Student: The binder covers a largely helical surface, mixing hydrophobic and polar side chains, on the curli production assembly/transport component CsgG from Dinghuibacter.

The target sequence is MNKPILFICLLSLSVTALRAQTGAPPAQTLKGFFANEAAKTVWLGLDFSQTRWINDPASTPQAMANNVFPALNNLIVKEVKRYNVGEAFHHVNMDHDFTGVEENYGKLAVDSLHSTNSDDATRLKEADIRRIVSGLNMGNRTGYGVLLVVEGLDKTGKRVTTWATIVDMGTRTVLFTRRVEGKVGEAFGERNYWAAGIRNILDGIKDRFYKEWKKKYS

The starting nanobody is QVQLQESGGGLVQAGGSLRLSCAASGRTFIFPSTGWFRQAPGKEREFVAAVRLFDLSTYYADSVKGRFTISRDNAKNTVFLQMNSLKPEDTAVYYCAGFRKAYTTYRPEDADYWGKGTQVTVSS

Folding the sequences together gives this model.
């Protein structure tokens, strides 16, 4: 009995040490993310591969996919002060790499983008986010990544729903994911209308949700 | 079916400028990258320039850096190649290409879709 128990304990320690010895990067943890806000992080972008665009007769799926969605990602890199992801996640040492979300975007089923079902604004589950992250091309990157998985662009509900997601890029695993929504505002044009929702999501994370998550999961 | 349509080719004197356009038509495929290649008579098709969809990063062949500028107009779903300080050696058929993957090095065999091409002729 004592020999099997000692062997199990040594095996558990050996698994952890084996990962370090094999040259694989150390696994990142959610607690580590909150404990080290100076850590270098990568903004992975807005992922639109599973997005539903709901109850909006003012445009076409083609115009949304060819123009509006790319422009939303463009805005975040062009207007960093207004769409400051580093400030939102309290990790200002942040670069970007959109390779994964760009390639996922090539898989978007444009014919299925538009929805008249308001329940589609909350259709995704955490397992869907894990599947999206496991398929992201992050190259040889290690450390923390952050993305927003865009779930719904809901004209009737006047909101954008996303999953704010923290990942270990080295293992392509989800450390944390939560639905966060942002109210859309009055704005001229489809891009600006939905961009207001994205900004409100980032502001909500910056001013409230990050602190709540840190308190709960640290 | 996705069709890529080039326009803006023609005859120009050395030192002149042209602007090529590439528009996608038909069913919409969203390309992570769109680029330009060119082929002179008797030569292999060679990379000219490319642009990424989301971060708008640009890539250029060394032979055109500083003279050519690639850009994307999201409102028109159109990619442009502004060609300045043209030289006789820029004479070629210019092809638009669409890529389903994001690359940093662009080869003709990696392109998923091709346009029909537009002739650019630079006279001395």
């Amino acid at each position: 009995m004592n020999k099997p128990i000692l062997f199990i304990c040594l095996l558990s320690l050996s698994v952890t040490a084996l990962r370090a010895q094999t040259g694989a990067p150390p696994a990142q943890t959610l607690k580590g993310f909150f404990a080290n806000e100076a850590a270098k992080t990568v903004w992975l972008g807005l992922d639109f591969s599973q997005t539903r665009w709901i109850n909006d007769p003012a445009s076409t799926p083609q115009a949304m996919a060819n123009n509006v969605f790319p422009a939303l990602n463009n805005l975040i890199v062009k207007e960093v002060k207004r769409y400051n992801v580093g400030e939102a996640f309290h990790h200002v040492n942040m670069d970007h790499d959109f390779t994964g979300v760009e390639e996922n975007y090539g898989k978007l089923a444009v014919d299925s983008l538009h929805s008249t079902n308001s329940d589609d604004a909350t259709r995704l589950k955490e397992a869907d986010i894990r599947r999206i992250v496991s398929g992201l091309n992050m190259g040889n990157r290690t450390g923390y990544g952050v993305l927003l998985v865009v779930e719904g662009l809901d004209k009737t509900g006047k909101r954008v729903t996303t999953w704010a997601t923290i990942v270990d890029m080295g293992t392509r695993t989800v450390l944390f994911t939560r639905r966060v929504e942002g109210k859309v505002g009055e704005a001229f044009g489809e891009r600006n209308y939905w961009a207001a929702g994205i900004r409100n999501i980032l502001d909500g994370i910056k001013d409230r949700f990050y602190k709540e998550w840190k308190k709960k999961y640290s | 079916q996705v069709q890529l349509q080039e326009s803006g080719g023609g005859l120009v004197q050395a030192g002149g400028s042209l602007r090529l356009s590439c528009a996608a038509s038909g069913r919409t495929f969203i390309f992570p990258s769109t680029g330009w290649f060119r082929q002179a008579p008797g030569k292999e098709r060679e990379f000219v320039a490319a642009v990424r969809l989301f971060d708008l990063s640009t890539y250029y062949a060394d032979s055109v850096k500083g003279r050519f500028t690639i850009s994307r107009d999201n409102a028109k779903n159109t990619v442009f190649l502004q060609m300045n300080s043209l030289k006789p050696e820029d004479t070629a058929v210019y092809y638009c290409a669409g890529f389903r993957k994001a690359y940093t090095t662009y080869r003709p065999e990696d392109a998923d879709y091709w346009g029909k091409g537009t002739q650019v002729t630079v006279s001395s």

How should I read the comparisons?

Tutor: All structures and binding outcomes here are computed predictions, not experimental measurements. Each variant is built on and compared with the incumbent, the best design so far. Mutations are always in the binder, and numbering is sequential along each chain, without an antibody scheme.

Student: What does L53A+L56G do in CDR2?

Tutor: L53 rests against target P70 and Y105, its backbone hydrogen-bonding to target N74, which L56 also touches. The variant comes out far behind in the prediction, with no reliable placement on the target. Trimming both leucines probably removes too much contact surface.

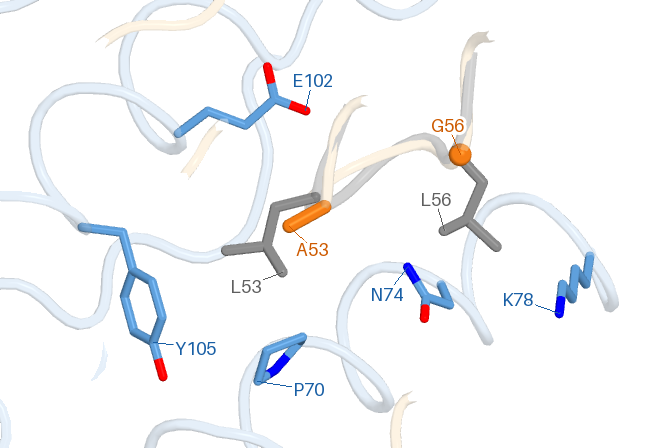
L53A+L56G overlaid on the incumbent's pose near target P70, N74 and Y105, with old side chains gray, new ones orange and target residues blue. Throughout, dashed lines are the polar contacts of just the one model drawn; the discussion ignores those that don't recur across predictions.

Student: And P32I+L56K?

Tutor: P32, in CDR1, lies against target E102 and G106, and L56 against target N74. This pair falls behind. I32 reaches target E102 and Y105, but K56 finds no stable partner, and binder R52 and L53 lose hydrogen bonds to target T99 and N74. A loosened CDR2 may be the cost.

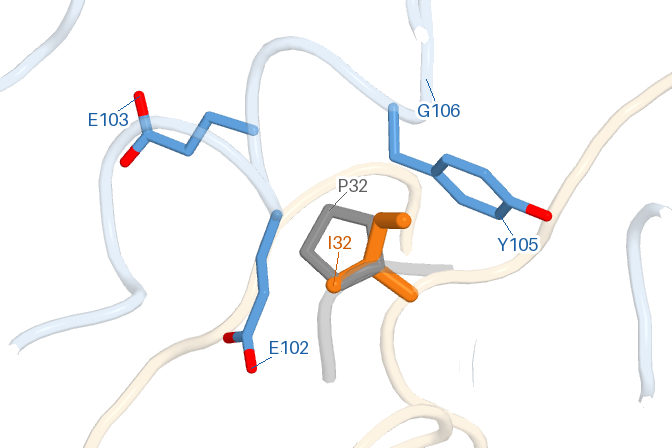
P32I beside target E102, Y105 and G106.

Student: What about T28S+L56S?

Tutor: T28, in CDR1, grazes target Q62, N66 and V110, while L56 leans on target N74. The prediction puts this far behind. S28 holds no lasting contact, and although S56 and the F54 backbone gain hydrogen bonds to target N74, other binder contacts with target E102 and N74 disappear. The new bonds apparently cannot compensate.

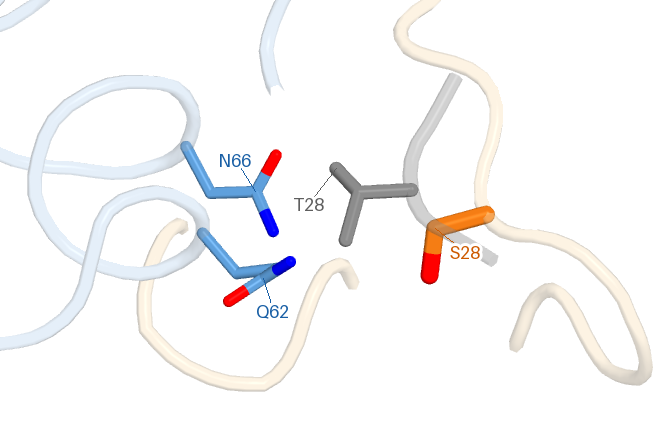
T28S near target Q62 and N66.

Student: How does G26Y+D55R fare?

Tutor: G26, in CDR1, has no regular partner. D55, in CDR2, touches target F98 and bonds through its backbone to target E102, despite their like charges. The variant lands far behind. Y26 skims target Q62, and the R55 backbone bonds to target N74, which loses its bonds to binder L53 and framework N74. That disruption may outweigh any relief from repulsion.

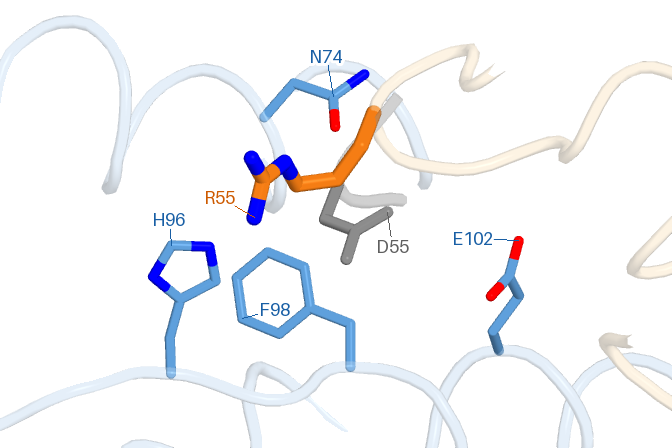
D55R among target N74, F98 and E102.

Student: What happens with I30N+K101F?

Tutor: I30, in CDR1, sits against target Y105, and K101, in CDR3, against target E103. This comes out far behind, without a dependable pose. Asparagine may suit the aromatic ring poorly, or phenylalanine the acidic neighbor.

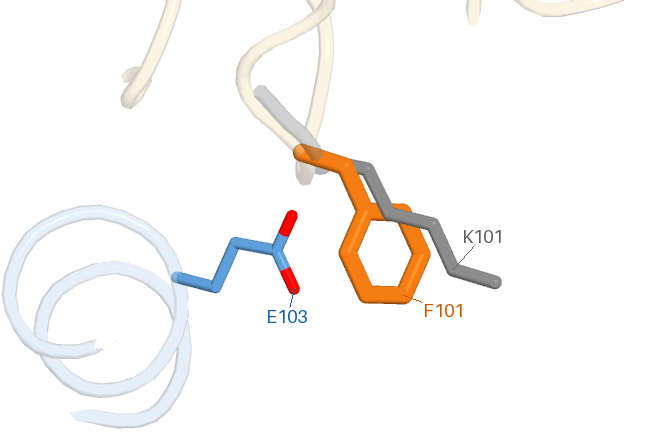
K101F overlaid on the incumbent's pose beside target E103.

Student: And I30G+A102S?

Tutor: I30 contacts target Y105, and the backbone of A102, in CDR3, hydrogen-bonds to target E103. The variant trails by a wide margin, and its placement is uncertain. Losing the hydrophobic side chain at 30 is a plausible cause shared with the previous variant, though neither isolates it.

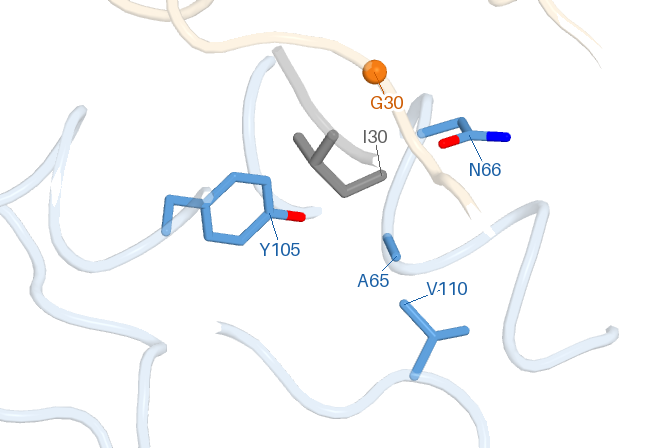
I30G overlaid on the incumbent's pose near target A65, Y105 and V110.

Student: What does R52D+F54Q do?

Tutor: In CDR2, R52 forms a salt bridge with target E102 and a hydrogen bond to T99. F54 nestles among target P70, N73, F98, V101, E102 and Y105. The result is far behind. The binder is modelled in a different pose, with D52 pairing with target R178 and K216, and Q54 bonding to target E126, T177 and R178. Reversing the charge and removing the ring probably spoil the original fit.

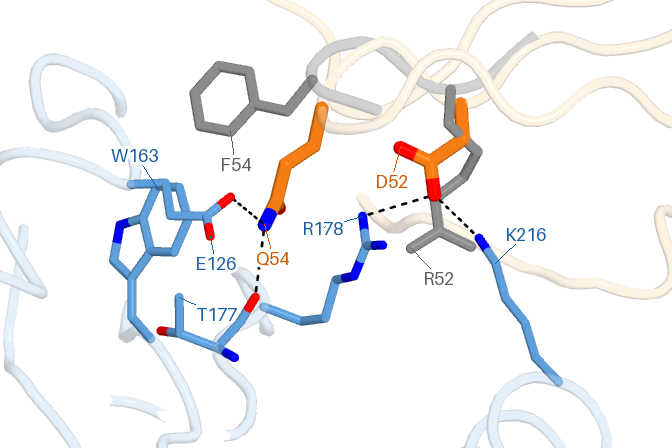
R52D+F54Q near target E126, R178 and K216, with the old binder overlaid on the new pose.

Student: How about R52F+D55E?

Tutor: R52 engages target T99 and E102, and D55 target F98 and E102. This one ends far behind, with no convincing pose. A likely reason is that the salt bridge goes while an acid remains near target E102.

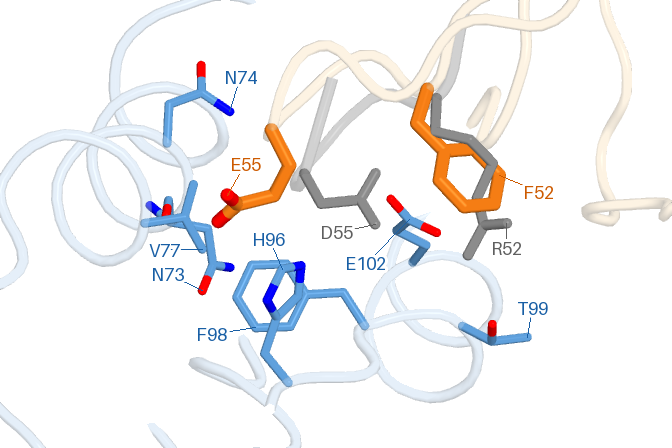
R52F+D55E overlaid on the incumbent's pose near target F98, T99 and E102.

Student: What about I30L?

Tutor: I30 lies against target Y105. The variant comes out ahead in the prediction and becomes the incumbent. L30 keeps that contact and adds target A65, L108 and V110, although binder D55 and A102 lose backbone hydrogen bonds. Leucine branches farther from the backbone, which seems to fit this hydrophobic patch better.

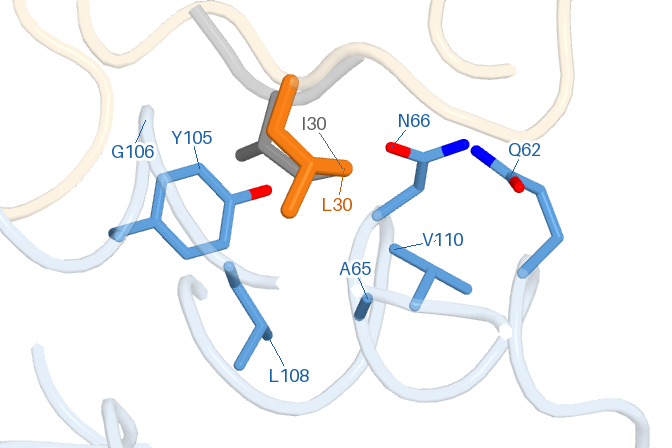
I30L among target A65, Y105, L108 and V110.

Student: And T28V+L53I?

Tutor: T28 only brushes target Q62, while L53 meets target P70, Y105 and N74. The pair moves ahead, and both mutations are kept. V28 settles against target Q62 and V110, and I53 preserves leucine's contacts. Closer packing at 28 may help, but the two effects cannot be separated.

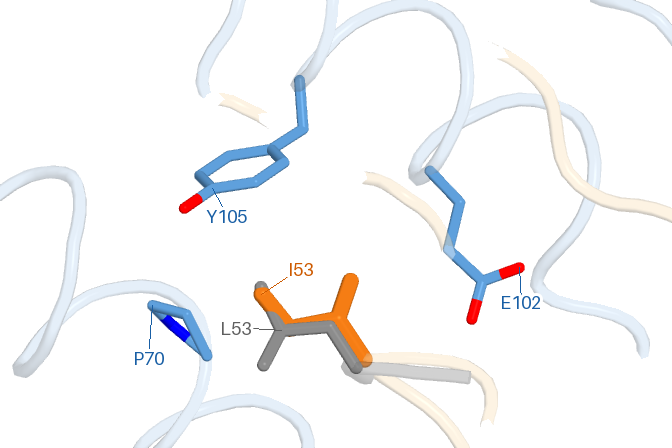
L53I beside target P70, E102 and Y105.

Student: What comes of L30P+L56M?

Tutor: L30 occupies the patch of target A65, Y105, L108 and V110, and L56 now touches target N74 and K78. The variant drops far behind and cannot be placed with confidence. Proline may distort CDR1 and leave the patch unfilled, while methionine's share is unknown.

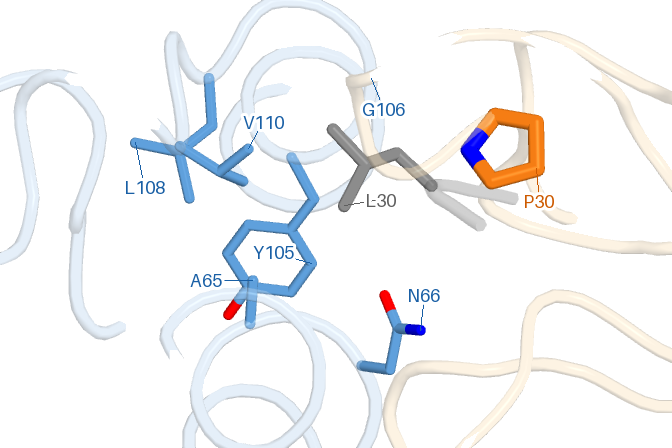
L30P near target A65, Y105, L108 and V110.

Student: What happens with R52N+F54W?

Tutor: R52 bonds to target T99 and E102, while F54 sits among target F48, P70, N73, F98, V101, E102 and Y105. The prediction leaves this far behind, with no settled pose. Asparagine cannot keep the salt bridge, and tryptophan may be too bulky for the space phenylalanine fills, so either could be responsible.

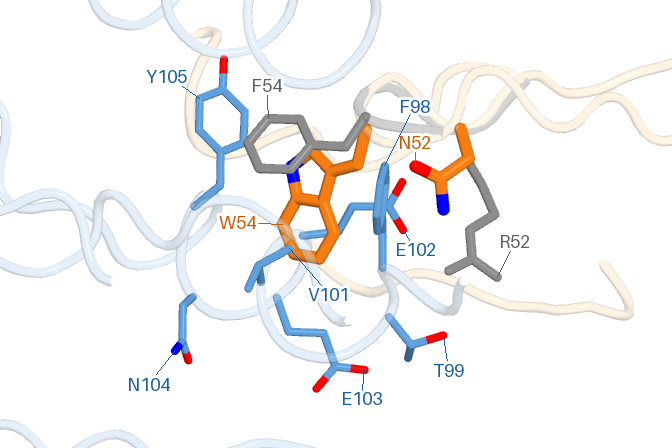
R52N+F54W overlaid on the incumbent's pose near target F98, T99, E102 and Y105.

Student: How does F31W+L56I compare?

Tutor: F31, in CDR1, scarcely reaches target Y105, and L56 rests on target N74 and K78. The variant comes out behind. W31 and I56 make the same contacts as their predecessors, so the contacts leave this unexplained.

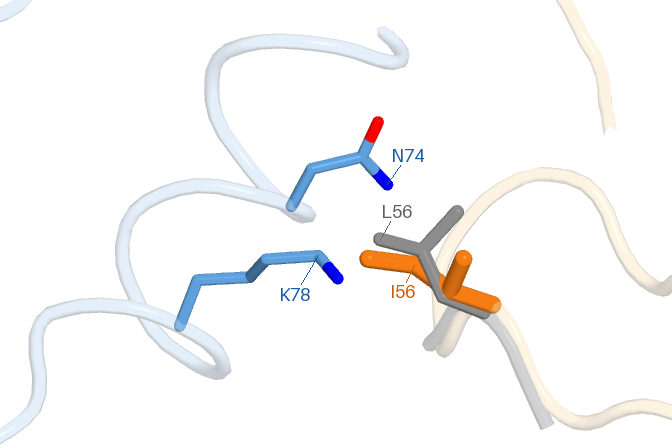
L56I beside target N74 and K78.

Student: And V28N+L56I?

Tutor: V28 sits against target Q62 and V110, and L56 against target N74 and K78. The prediction places this ahead, making it the incumbent. N28 hydrogen-bonds to the backbone of target V110 and D111, and the backbones of N28 and binder F29 bond to target Q62. I56 adds target V77. The polar network plausibly secures CDR1, though neither mutation is tested alone.

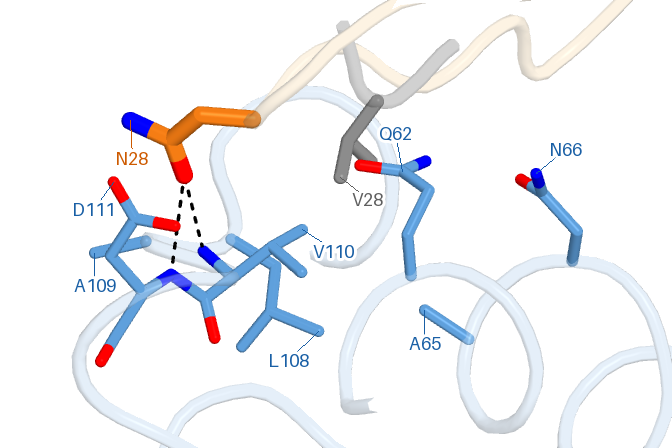
V28N beside target Q62, V110 and D111.

Student: What does G26A do?

Tutor: G26 makes only glancing contact with target Q62. The variant falls far behind, with no trustworthy pose. Contacts do not explain this; perhaps the loop needs a backbone shape that only glycine adopts easily.

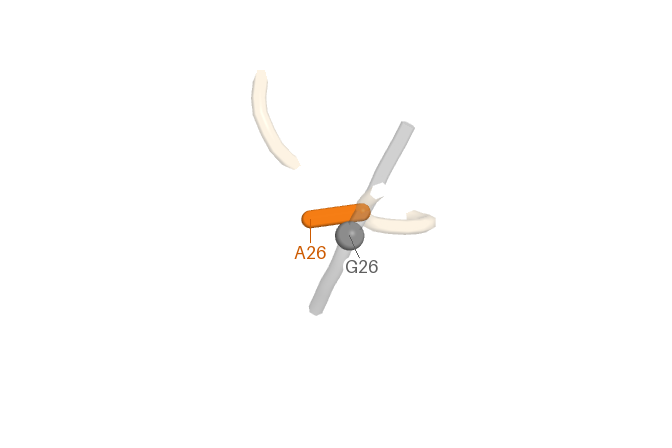
G26A overlaid on the incumbent's pose.

Student: Which design is best overall?

Tutor: The one carrying T28N+I30L+L53I+L56I, which comes out far ahead of the start with a confidently predicted interface.

Its sequence is QVQLQESGGGLVQAGGSLRLSCAASGRNFLFPSTGWFRQAPGKEREFVAAVRIFDISTYYADSVKGRFTISRDNAKNTVFLQMNSLKPEDTAVYYCAGFRKAYTTYRPEDADYWGKGTQVTVSS

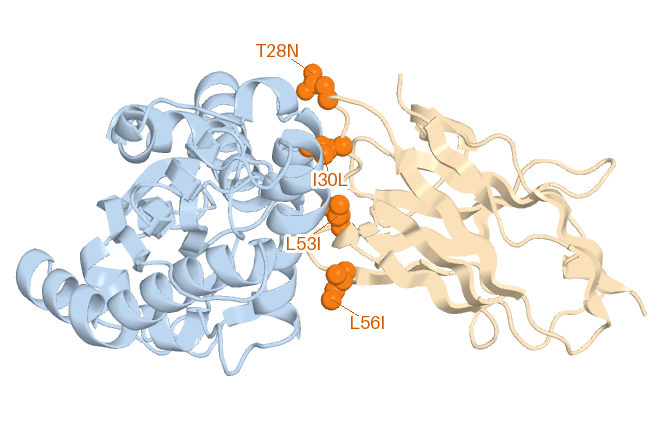
The whole complex, with the target pale blue, the binder pale orange and side chains changed from the start as orange spheres.

Student: What does this target want from a binder?

Tutor: The predictions favor hydrophobic packing by CDR1 and CDR2, edged with polar contacts. In the binder, that means leucine at 30 for the patch around target Y105 and V110, phenylalanine at 54 amid target P70, F98 and Y105, and branched aliphatic side chains at 53 and 56. Arginine at 52 pairs with target E102, and asparagine at 28 bonds to the target's backbone.

They disfavor alanine in place of G26. On the weaker evidence of paired mutations, they also disfavor replacing R52, F54 or D55, putting glycine, asparagine or proline at 30, and placing small or charged residues at 56.